The target was adenine DNA glycosylase from Rhodobacterales: MPKRSAKKPKPTRHGFVYLARDSSGAWLLQRRPDKGLLGGMLGWPTGDWGQTPPVECPPFDAEWATLPGEVRHTFTHFHLILRIMTATCPDGFVPQAGFLVAKRDFRPSDLPTVMRKAYDLARG

The starting binder was a nanobody, numbered sequentially rather than by an antibody scheme: QVQLVESGGGLVQAGGSLRLSCAASGITLSIFSMGWYRQAPGKERELVAGITRGNRRTYYADSVKGRFTISRDNAKNTVYLQMNSLKPEDTAVYYCAAAGYLRGPQTYWGQGTQVTVSS

Here is the predicted structure of the unmutated complex.
């Protein structure tokens, strides 16, 4: 047997990503907090991405649906598995956190890879 | 100041029942998703039961389905976990958690309450 043990596998974290659009096709997005993973970057509402599976934490009350499939992404210190939740914003919706990005202004290339993967699954 | 206080833990014989309570102050629970987690010595903390804001969806771990029920009473600003048919493997510290989106995602935790199930 080799003298050295195998490297410790990266832990896996689980979470949710919340993709919502209003009747005009605008997407609900947010700037992530400066401190932490993907700090300061544009992204979907996500809740916490803890070591244990989080409770669902939708950004607003609505009929959220689970899409088939998962986002899988590897960061330096962990693997991430995200379930994608979708909903329609109610009429006259004003977000408590984040902002609506009009369809014409939304550019998927502005998203970090993990957030773009979620968008690609949701549109397809 | 946000505070979550669990109560109702204790020692119970296998097959017995307990009801845990989590009373909140400093927040209005009705706009939060709520979860009960547990952690046994030497094990990872696990989500046992959850209920979303608006009570639209519930979640239960496979190990507790049919035995545990999460509920909330908005008038009392309190969330409950009814635990029936308790087994020794349910022995753990149980934690209440409130997850919300007031100014971005945030989770508040209680201090925990011990549940011990004897054979």

All structures and outcomes here were computed, not measured.

## Design 1: Met34 and Tyr101

With Met34→Ile in CDR1 and Tyr101→Phe in CDR3, predicted binding was about unchanged, so the starting nanobody remained the reference, the best design so far. Either residue at 34 only grazed target Val55. Phe101 lost the tyrosine's hydrogen bonds to the target's Thr46 and Gly47 backbone, but kept its packing on Pro45, Gly47 and Cys57 through Pro59, adding Tyr18 and Thr46. The ring therefore seemed to matter more than its hydroxyl.

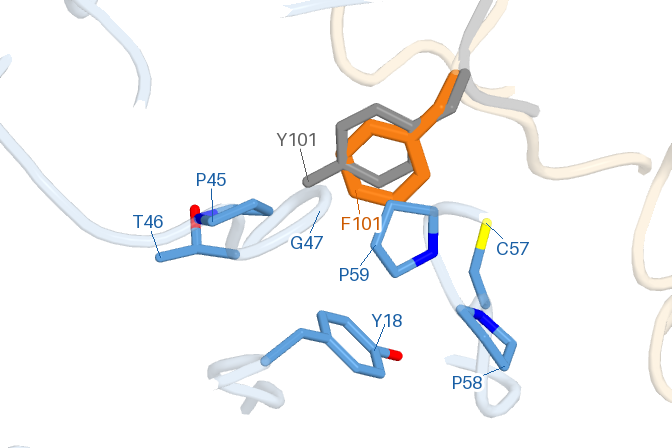
Tyr101→Phe near target Tyr18, Pro45 and Pro59, with the old side chain gray, the new one orange and target residues blue. Each close-up shows one of several predicted models, with close polar atoms joined by dashes; only those that persist from model to model count as bonds in the text.

## Design 2: Ser33 and Gly50

Against the reference, Ser33→Asp in CDR1 with Gly50→Ala in CDR2 ranked far lower for predicted binding. No reliable pose emerged. Gly50 had made no consistent contact, whereas Ser33 had hydrogen-bonded to the backbone of target Glu56. A carboxylate beside that acidic residue may have been repelled, though the alanine could also have contributed.

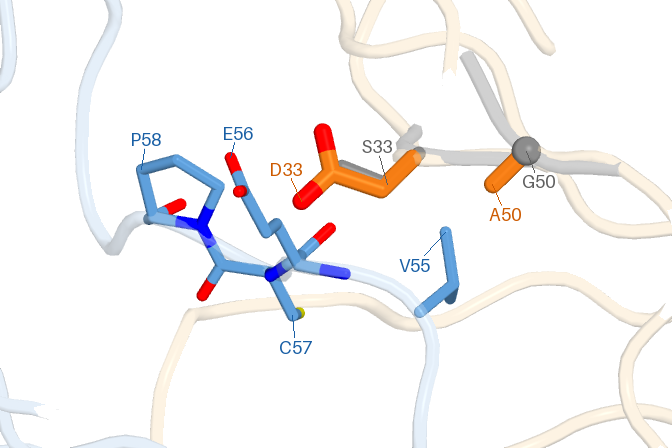
Ser33→Asp and Gly50→Ala, overlaid on the reference pose near target Val55 through Pro58.

## Design 3: Arg57 and Gly100

When Arg57→Gly in CDR2 and Gly100→Asn in CDR3 were applied, binding was predicted to weaken sharply. The nanobody could not be placed confidently. Glycine removed a side chain that had packed against target Glu56 and formed a salt bridge with it, a plausible cost. Asparagine also added bulk where Gly100 had brushed target Cys57.

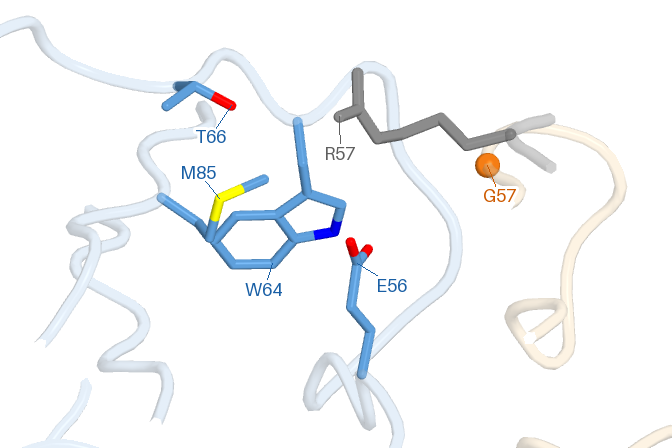
Arg57→Gly with target Glu56, Trp64 and Met85.

## Design 4: Asn55, Gly100 and Gly104

For Asn55→Gly in CDR2 with Gly100→Ser and Gly104→Gln in CDR3, predicted binding improved, making this the reference. Gln104 reached target Pro33, where glycine had offered no lasting contact. Ser100 lightly touched target Gly47 and Cys57, and position 55 stayed unengaged.

Elsewhere, binder Arg57 traded packing on target Glu56 for a hydrogen bond to the Trp64 backbone, while binder Arg53 left target Phe60. The Pro33 contact may have helped, but no substitution was tested alone.

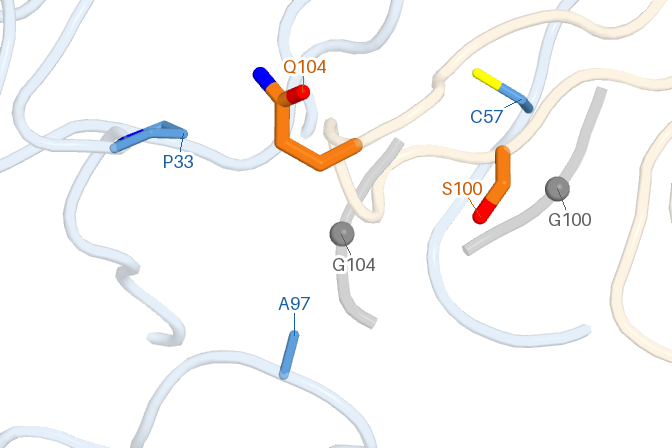
Gly100→Ser and Gly104→Gln with target Pro33, Cys57 and Ala97.

## Design 5: Leu102 and Arg103

The CDR3 pair Leu102→Phe and Arg103→Ser ranked above the reference for predicted binding and was carried forward. Phe102 lay against target Gln96 and Ala97, as leucine had, while Ser103 gave up contact with target Arg31. Binder Tyr101 gained a hydrogen bond to the target's Gln96 backbone, and binder Arg53 regained target Phe60. A flatter side chain may have fitted better, or separating two arginines may have relieved repulsion.

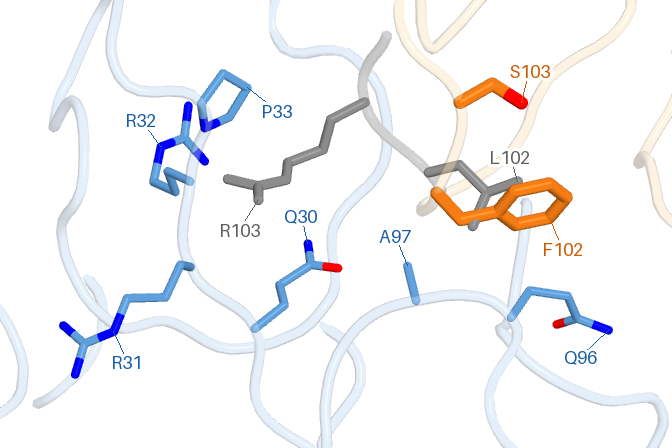
Leu102→Phe and Arg103→Ser with target Arg31, Gln96 and Ala97.

## Design 6: Thr52 and Ser100

With Thr52→Leu in CDR2 and Ser100→Tyr in CDR3, binding was expected to weaken greatly. Leu52 kept target Pro58 and added Glu56, and Tyr100 hydrogen-bonded to target Gln96. However, binder Tyr101 lost its own bond to Gln96, and framework Tyr37 and Arg45 lost contacts with target Pro53 and Thr52. The larger side chains apparently won their contacts at the expense of others.

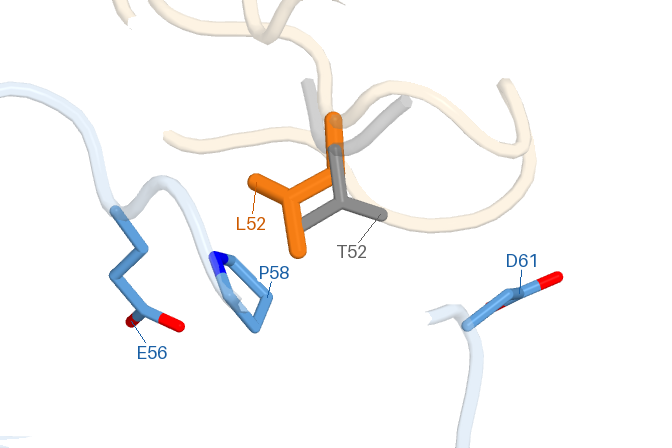
Thr52→Leu with target Glu56, Pro58 and Asp61.

## Design 7: Thr58 and Gln106

For Thr58→Ile in CDR2 with Gln106→Ser in CDR3, predicted binding improved, and this design became the reference. Neither residue at 58 engaged the target steadily. Gln106 had hydrogen-bonded to the target's Thr46 backbone, whereas the shorter serine rested on Gly47. Binder Arg57 gained target Met85 and binder Tyr101 gained target Gln30, while framework contacts with target Thr52 and Pro53 disappeared. The loops may have settled more favorably, but these exchanges did not clearly explain the gain.

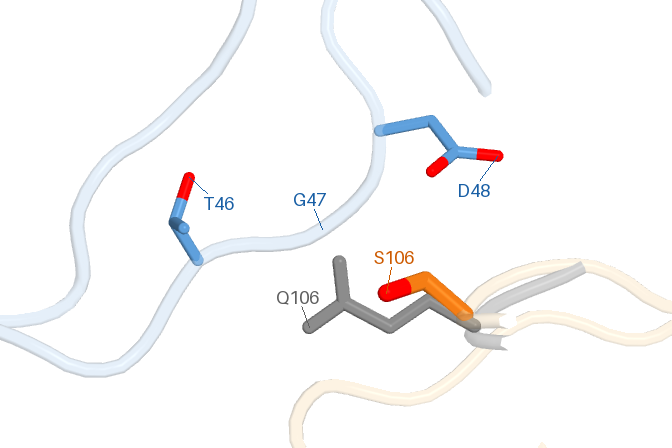
Gln106→Ser with target Thr46, Gly47 and Asp48.

## Design 8: Tyr101 and Phe102

Compared with the reference, Tyr101→Trp with Phe102→Leu ranked far lower for predicted binding. Trp101 still packed against target Gln30, Pro45, Pro59 and Ala97, but lacked tyrosine's hydrogen bonds to the Gln96 and Ala97 backbone. Leu102 touched those two residues, and binder Arg53 lost its packing on target Pro59. The larger indole may have fitted poorly, although this design also reversed part of design 5.

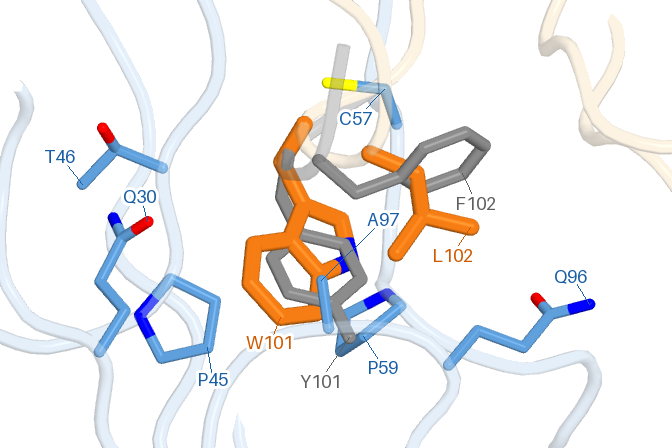
Tyr101→Trp and Phe102→Leu with target Pro45, Pro59, Gln96 and Ala97.

## Design 9: Ala99, Ser100 and Thr107

When CDR3 received Ala99→Trp, Ser100→Trp and Thr107→Asn, modelled binding weakened markedly. Trp99 added target Val55 to alanine's contact with Cys57, Trp100 reached target Ala97, and Asn107 preserved the hydrogen bond to target Asp48. Yet the nanobody shifted, and framework Tyr37 and Leu47 lost their contacts with target Val55. Two indoles probably needed more room than the original pose allowed.

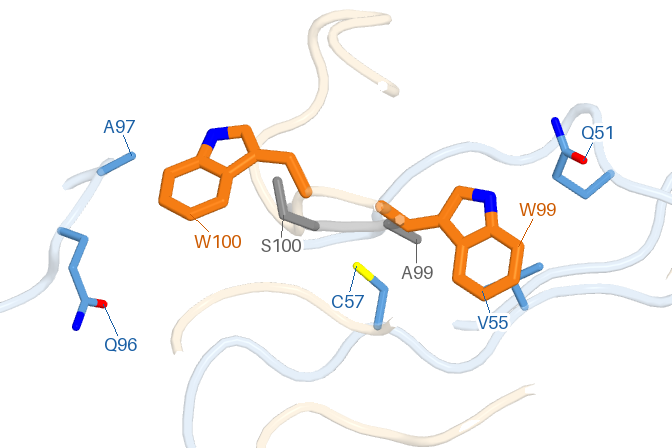
Ala99→Trp and Ser100→Trp with target Val55, Cys57 and Ala97.

## Design 10: Thr52 and Arg53

For the CDR2 pair Thr52→Lys and Arg53→Val, predicted binding deteriorated greatly. Lys52 exchanged packing on target Pro58 for a salt bridge with Glu56. Arg53 had lain against target Pro59 and Phe60 and hydrogen-bonded to Gln96 and the Pro59 backbone. The short, nonpolar valine kept none of this, and the pose moved. The new charge pairing evidently did not compensate.

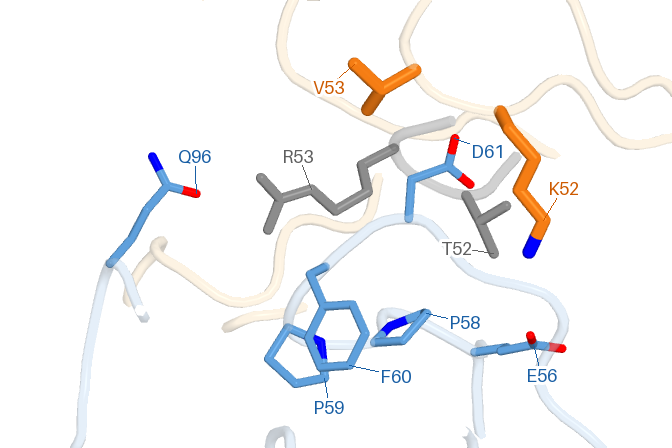
Thr52→Lys and Arg53→Val with target Glu56, Pro59, Phe60 and Gln96.

## Design 11: Tyr101, Phe102 and Ser106

Together, Tyr101→Trp, Phe102→Gly and Ser106→Gln ranked far below the reference for predicted binding. Trp101 again lacked tyrosine's hydrogen bonds. Gly102 bonded through its backbone to target Gln30 and Thr46 but surrendered the packing on Gln96, and Gln106 left target Gly47 to skim Asp48. Binder Arg56 also lost its salt bridge with target Asp61, suggesting that disturbing CDR3 affected CDR2 too.

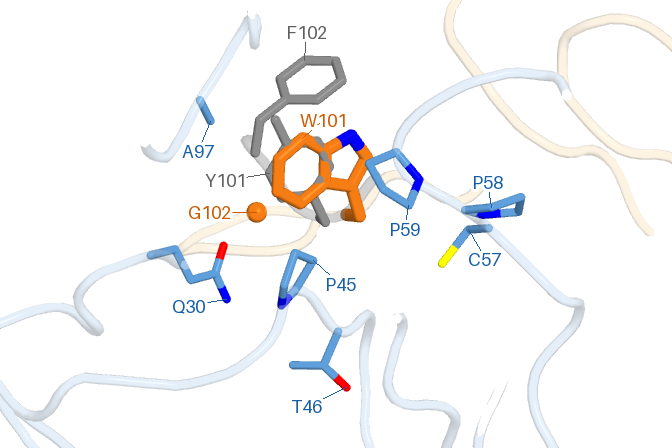
Tyr101→Trp and Phe102→Gly with target Gln30, Pro45, Thr46 and Pro59.

## Design 12: Met34 and Gly35

With Met34→Ile and Gly35→Trp in CDR1, binding was expected to weaken substantially. Both original residues had only grazed target Val55. Ile34 drew away, while Trp35 packed against target Val55 and Glu56 and hydrogen-bonded to the latter's backbone. The pose shifted, breaking the original framework contacts with Val55. Because Met34→Ile had been tolerated in design 1, tryptophan's bulk was the likelier cause.

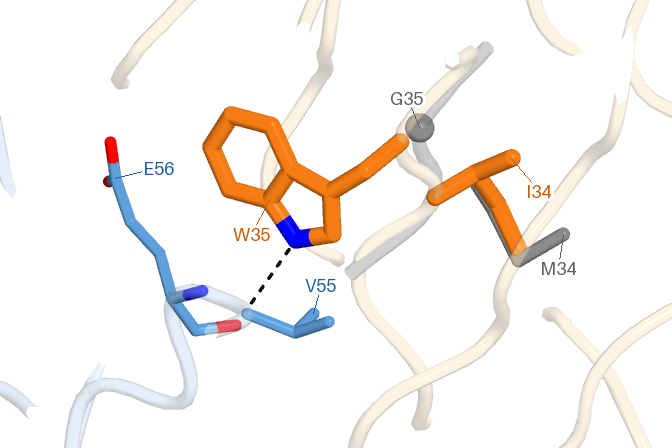
Met34→Ile and Gly35→Trp near target Val55 and Glu56, with the reference binder overlaid on the new pose.

## Design 13: Arg57, Ala99 and Tyr101

For Arg57→Trp, Ala99→Ser and Tyr101→Asp, predicted binding deteriorated severely. There was no trustworthy pose to inspect. Tryptophan could not replace the salt bridge to target Glu56, serine added polarity beside target Cys57, and aspartate put a charge where a ring had met target Pro45 and Pro59. Any of these could have contributed.

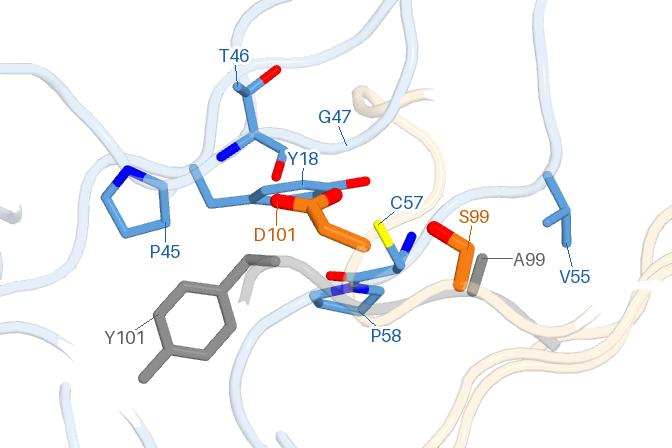
Ala99→Ser and Tyr101→Asp, overlaid on the reference pose near target Pro45, Val55 and Cys57.

## Design 14: Ser33 and Thr52

Benchmarked against the reference, Ser33→Asp with Thr52→Val ranked far lower for predicted binding. Its placement was uncertain. Ser33 had bonded to the target's Glu56 backbone and touched Cys57, while binder Thr52 had rested on target Pro58. Valine resembles threonine in shape, and design 2 had also contained Asp33, so suspicion fell on the added negative charge, though neither design isolated it.

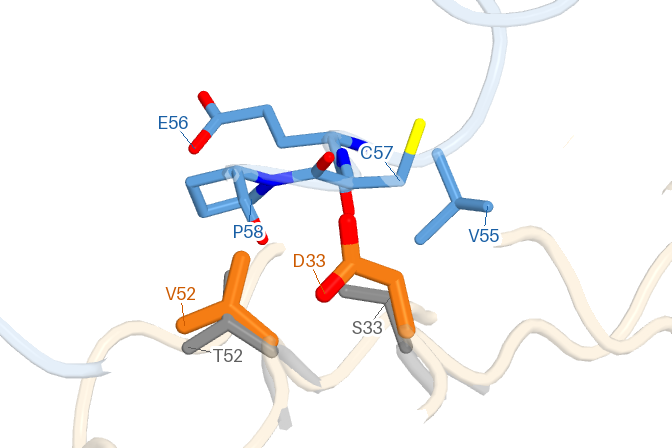
Ser33→Asp and Thr52→Val, overlaid on the reference pose near target Glu56, Cys57 and Pro58.

## Design 15: Gly35, Gly50 and Ser106

When Gly35→Leu, Gly50→Asp and Ser106→Val were applied, one in each CDR, modelled binding weakened greatly. Both glycines had lightly touched target Val55. Leu35 now packed against it, Asp50 brought a charge beside it, and framework Tyr37 and Leu47 lost their hold on it. Val106 also lost serine's contact with target Gly47. As in design 12, filling the space around Val55 seemed to displace existing partners.

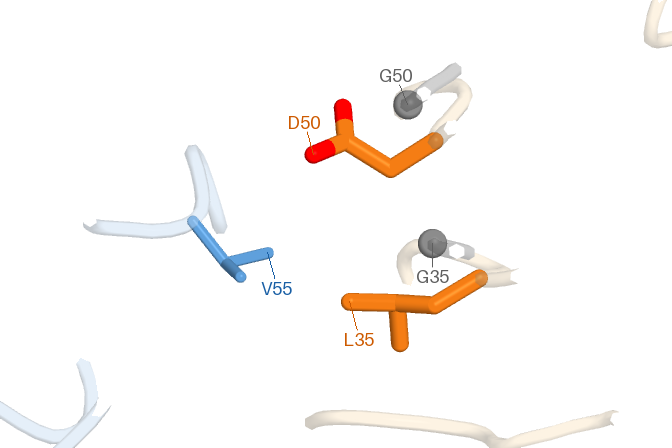
Gly35→Leu and Gly50→Asp with target Val55.

## Design 16: Ile51, Thr52 and Ser100

For Ile51→Trp and Thr52→Val in CDR2 with Ser100→Phe in CDR3, predicted binding fell steeply. Trp51 lost a faint contact with target Val55, Val52 touched target Pro58 and Asp61, and Phe100 reached target Gln96 and Ala97. The nanobody moved, and its Ser33 and Tyr37 lost their hydrogen bonds to the target backbone. Together with designs 6 and 9, this suggested that aromatics fitted poorly at 100, though each came with other substitutions.

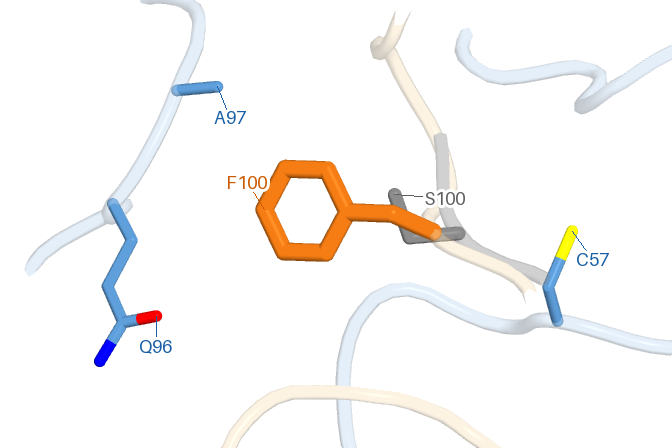
Ser100→Phe with target Cys57, Gln96 and Ala97.

## Design 17: Gly50, Gly54 and Ala99

Gly50→Tyr and Gly54→Lys in CDR2, with Ala99→Leu in CDR3, ranked far below the reference for predicted binding. No dependable pose was found. The small original residues had sat beside target Val55, Asp61 and Cys57, respectively. Crowding may have outweighed any attraction between lysine and Asp61.

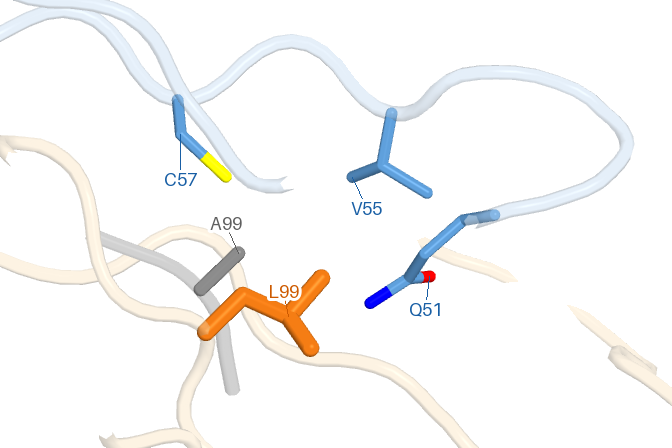
Ala99→Leu with target Gln51, Val55 and Cys57.

## The final design and what the predictions favored

Design 7 was the best overall, far above the start in predicted binding. It carried Asn55→Gly, Thr58→Ile, Gly100→Ser, Leu102→Phe, Arg103→Ser, Gly104→Gln and Gln106→Ser.

Its sequence was: QVQLVESGGGLVQAGGSLRLSCAASGITLSIFSMGWYRQAPGKERELVAGITRGGRRIYYADSVKGRFTISRDNAKNTVYLQMNSLKPEDTAVYYCAAASYFSQPSTYWGQGTQVTVSS

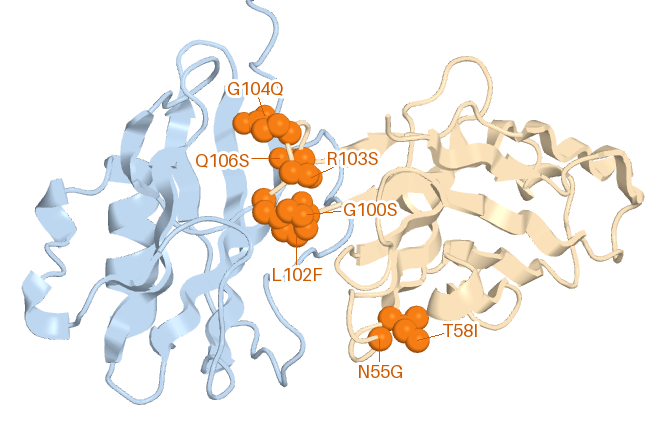
The final complex, with the target pale blue, the binder pale orange and side chains that differ from the start as orange spheres.

The predictions favored preserving the grip on the target loop from Val55 to Glu63. Binder Ser33 and Tyr37 supplied hydrogen bonds to its backbone, while binder Leu47, Ala99 and Thr52 packed against target Val55, Cys57 and Pro58. Long, positive side chains suited CDR2: Arg53 lay along target Pro59 and Phe60, and binder Arg56 and Arg57 paired with the loop's acidic residues.

In CDR3, they favored tyrosine at 101 among the target's prolines, with phenylalanine tolerated in the starting background. The best combination also placed Phe102, Gln104, Ser106 and Thr107 against target Gln96, Pro33, Gly47 and Asp48, respectively, with serine at 103.

Because substitutions always came in groups, individual preferences remained inferences. Within that limit, the predictions favored small side chains at binder positions 35, 50, 99 and 100. They disfavored aspartate at 33, tryptophan or aspartate at 101, removing Arg53 or Arg57, and bulk that gained new contacts by displacing existing ones.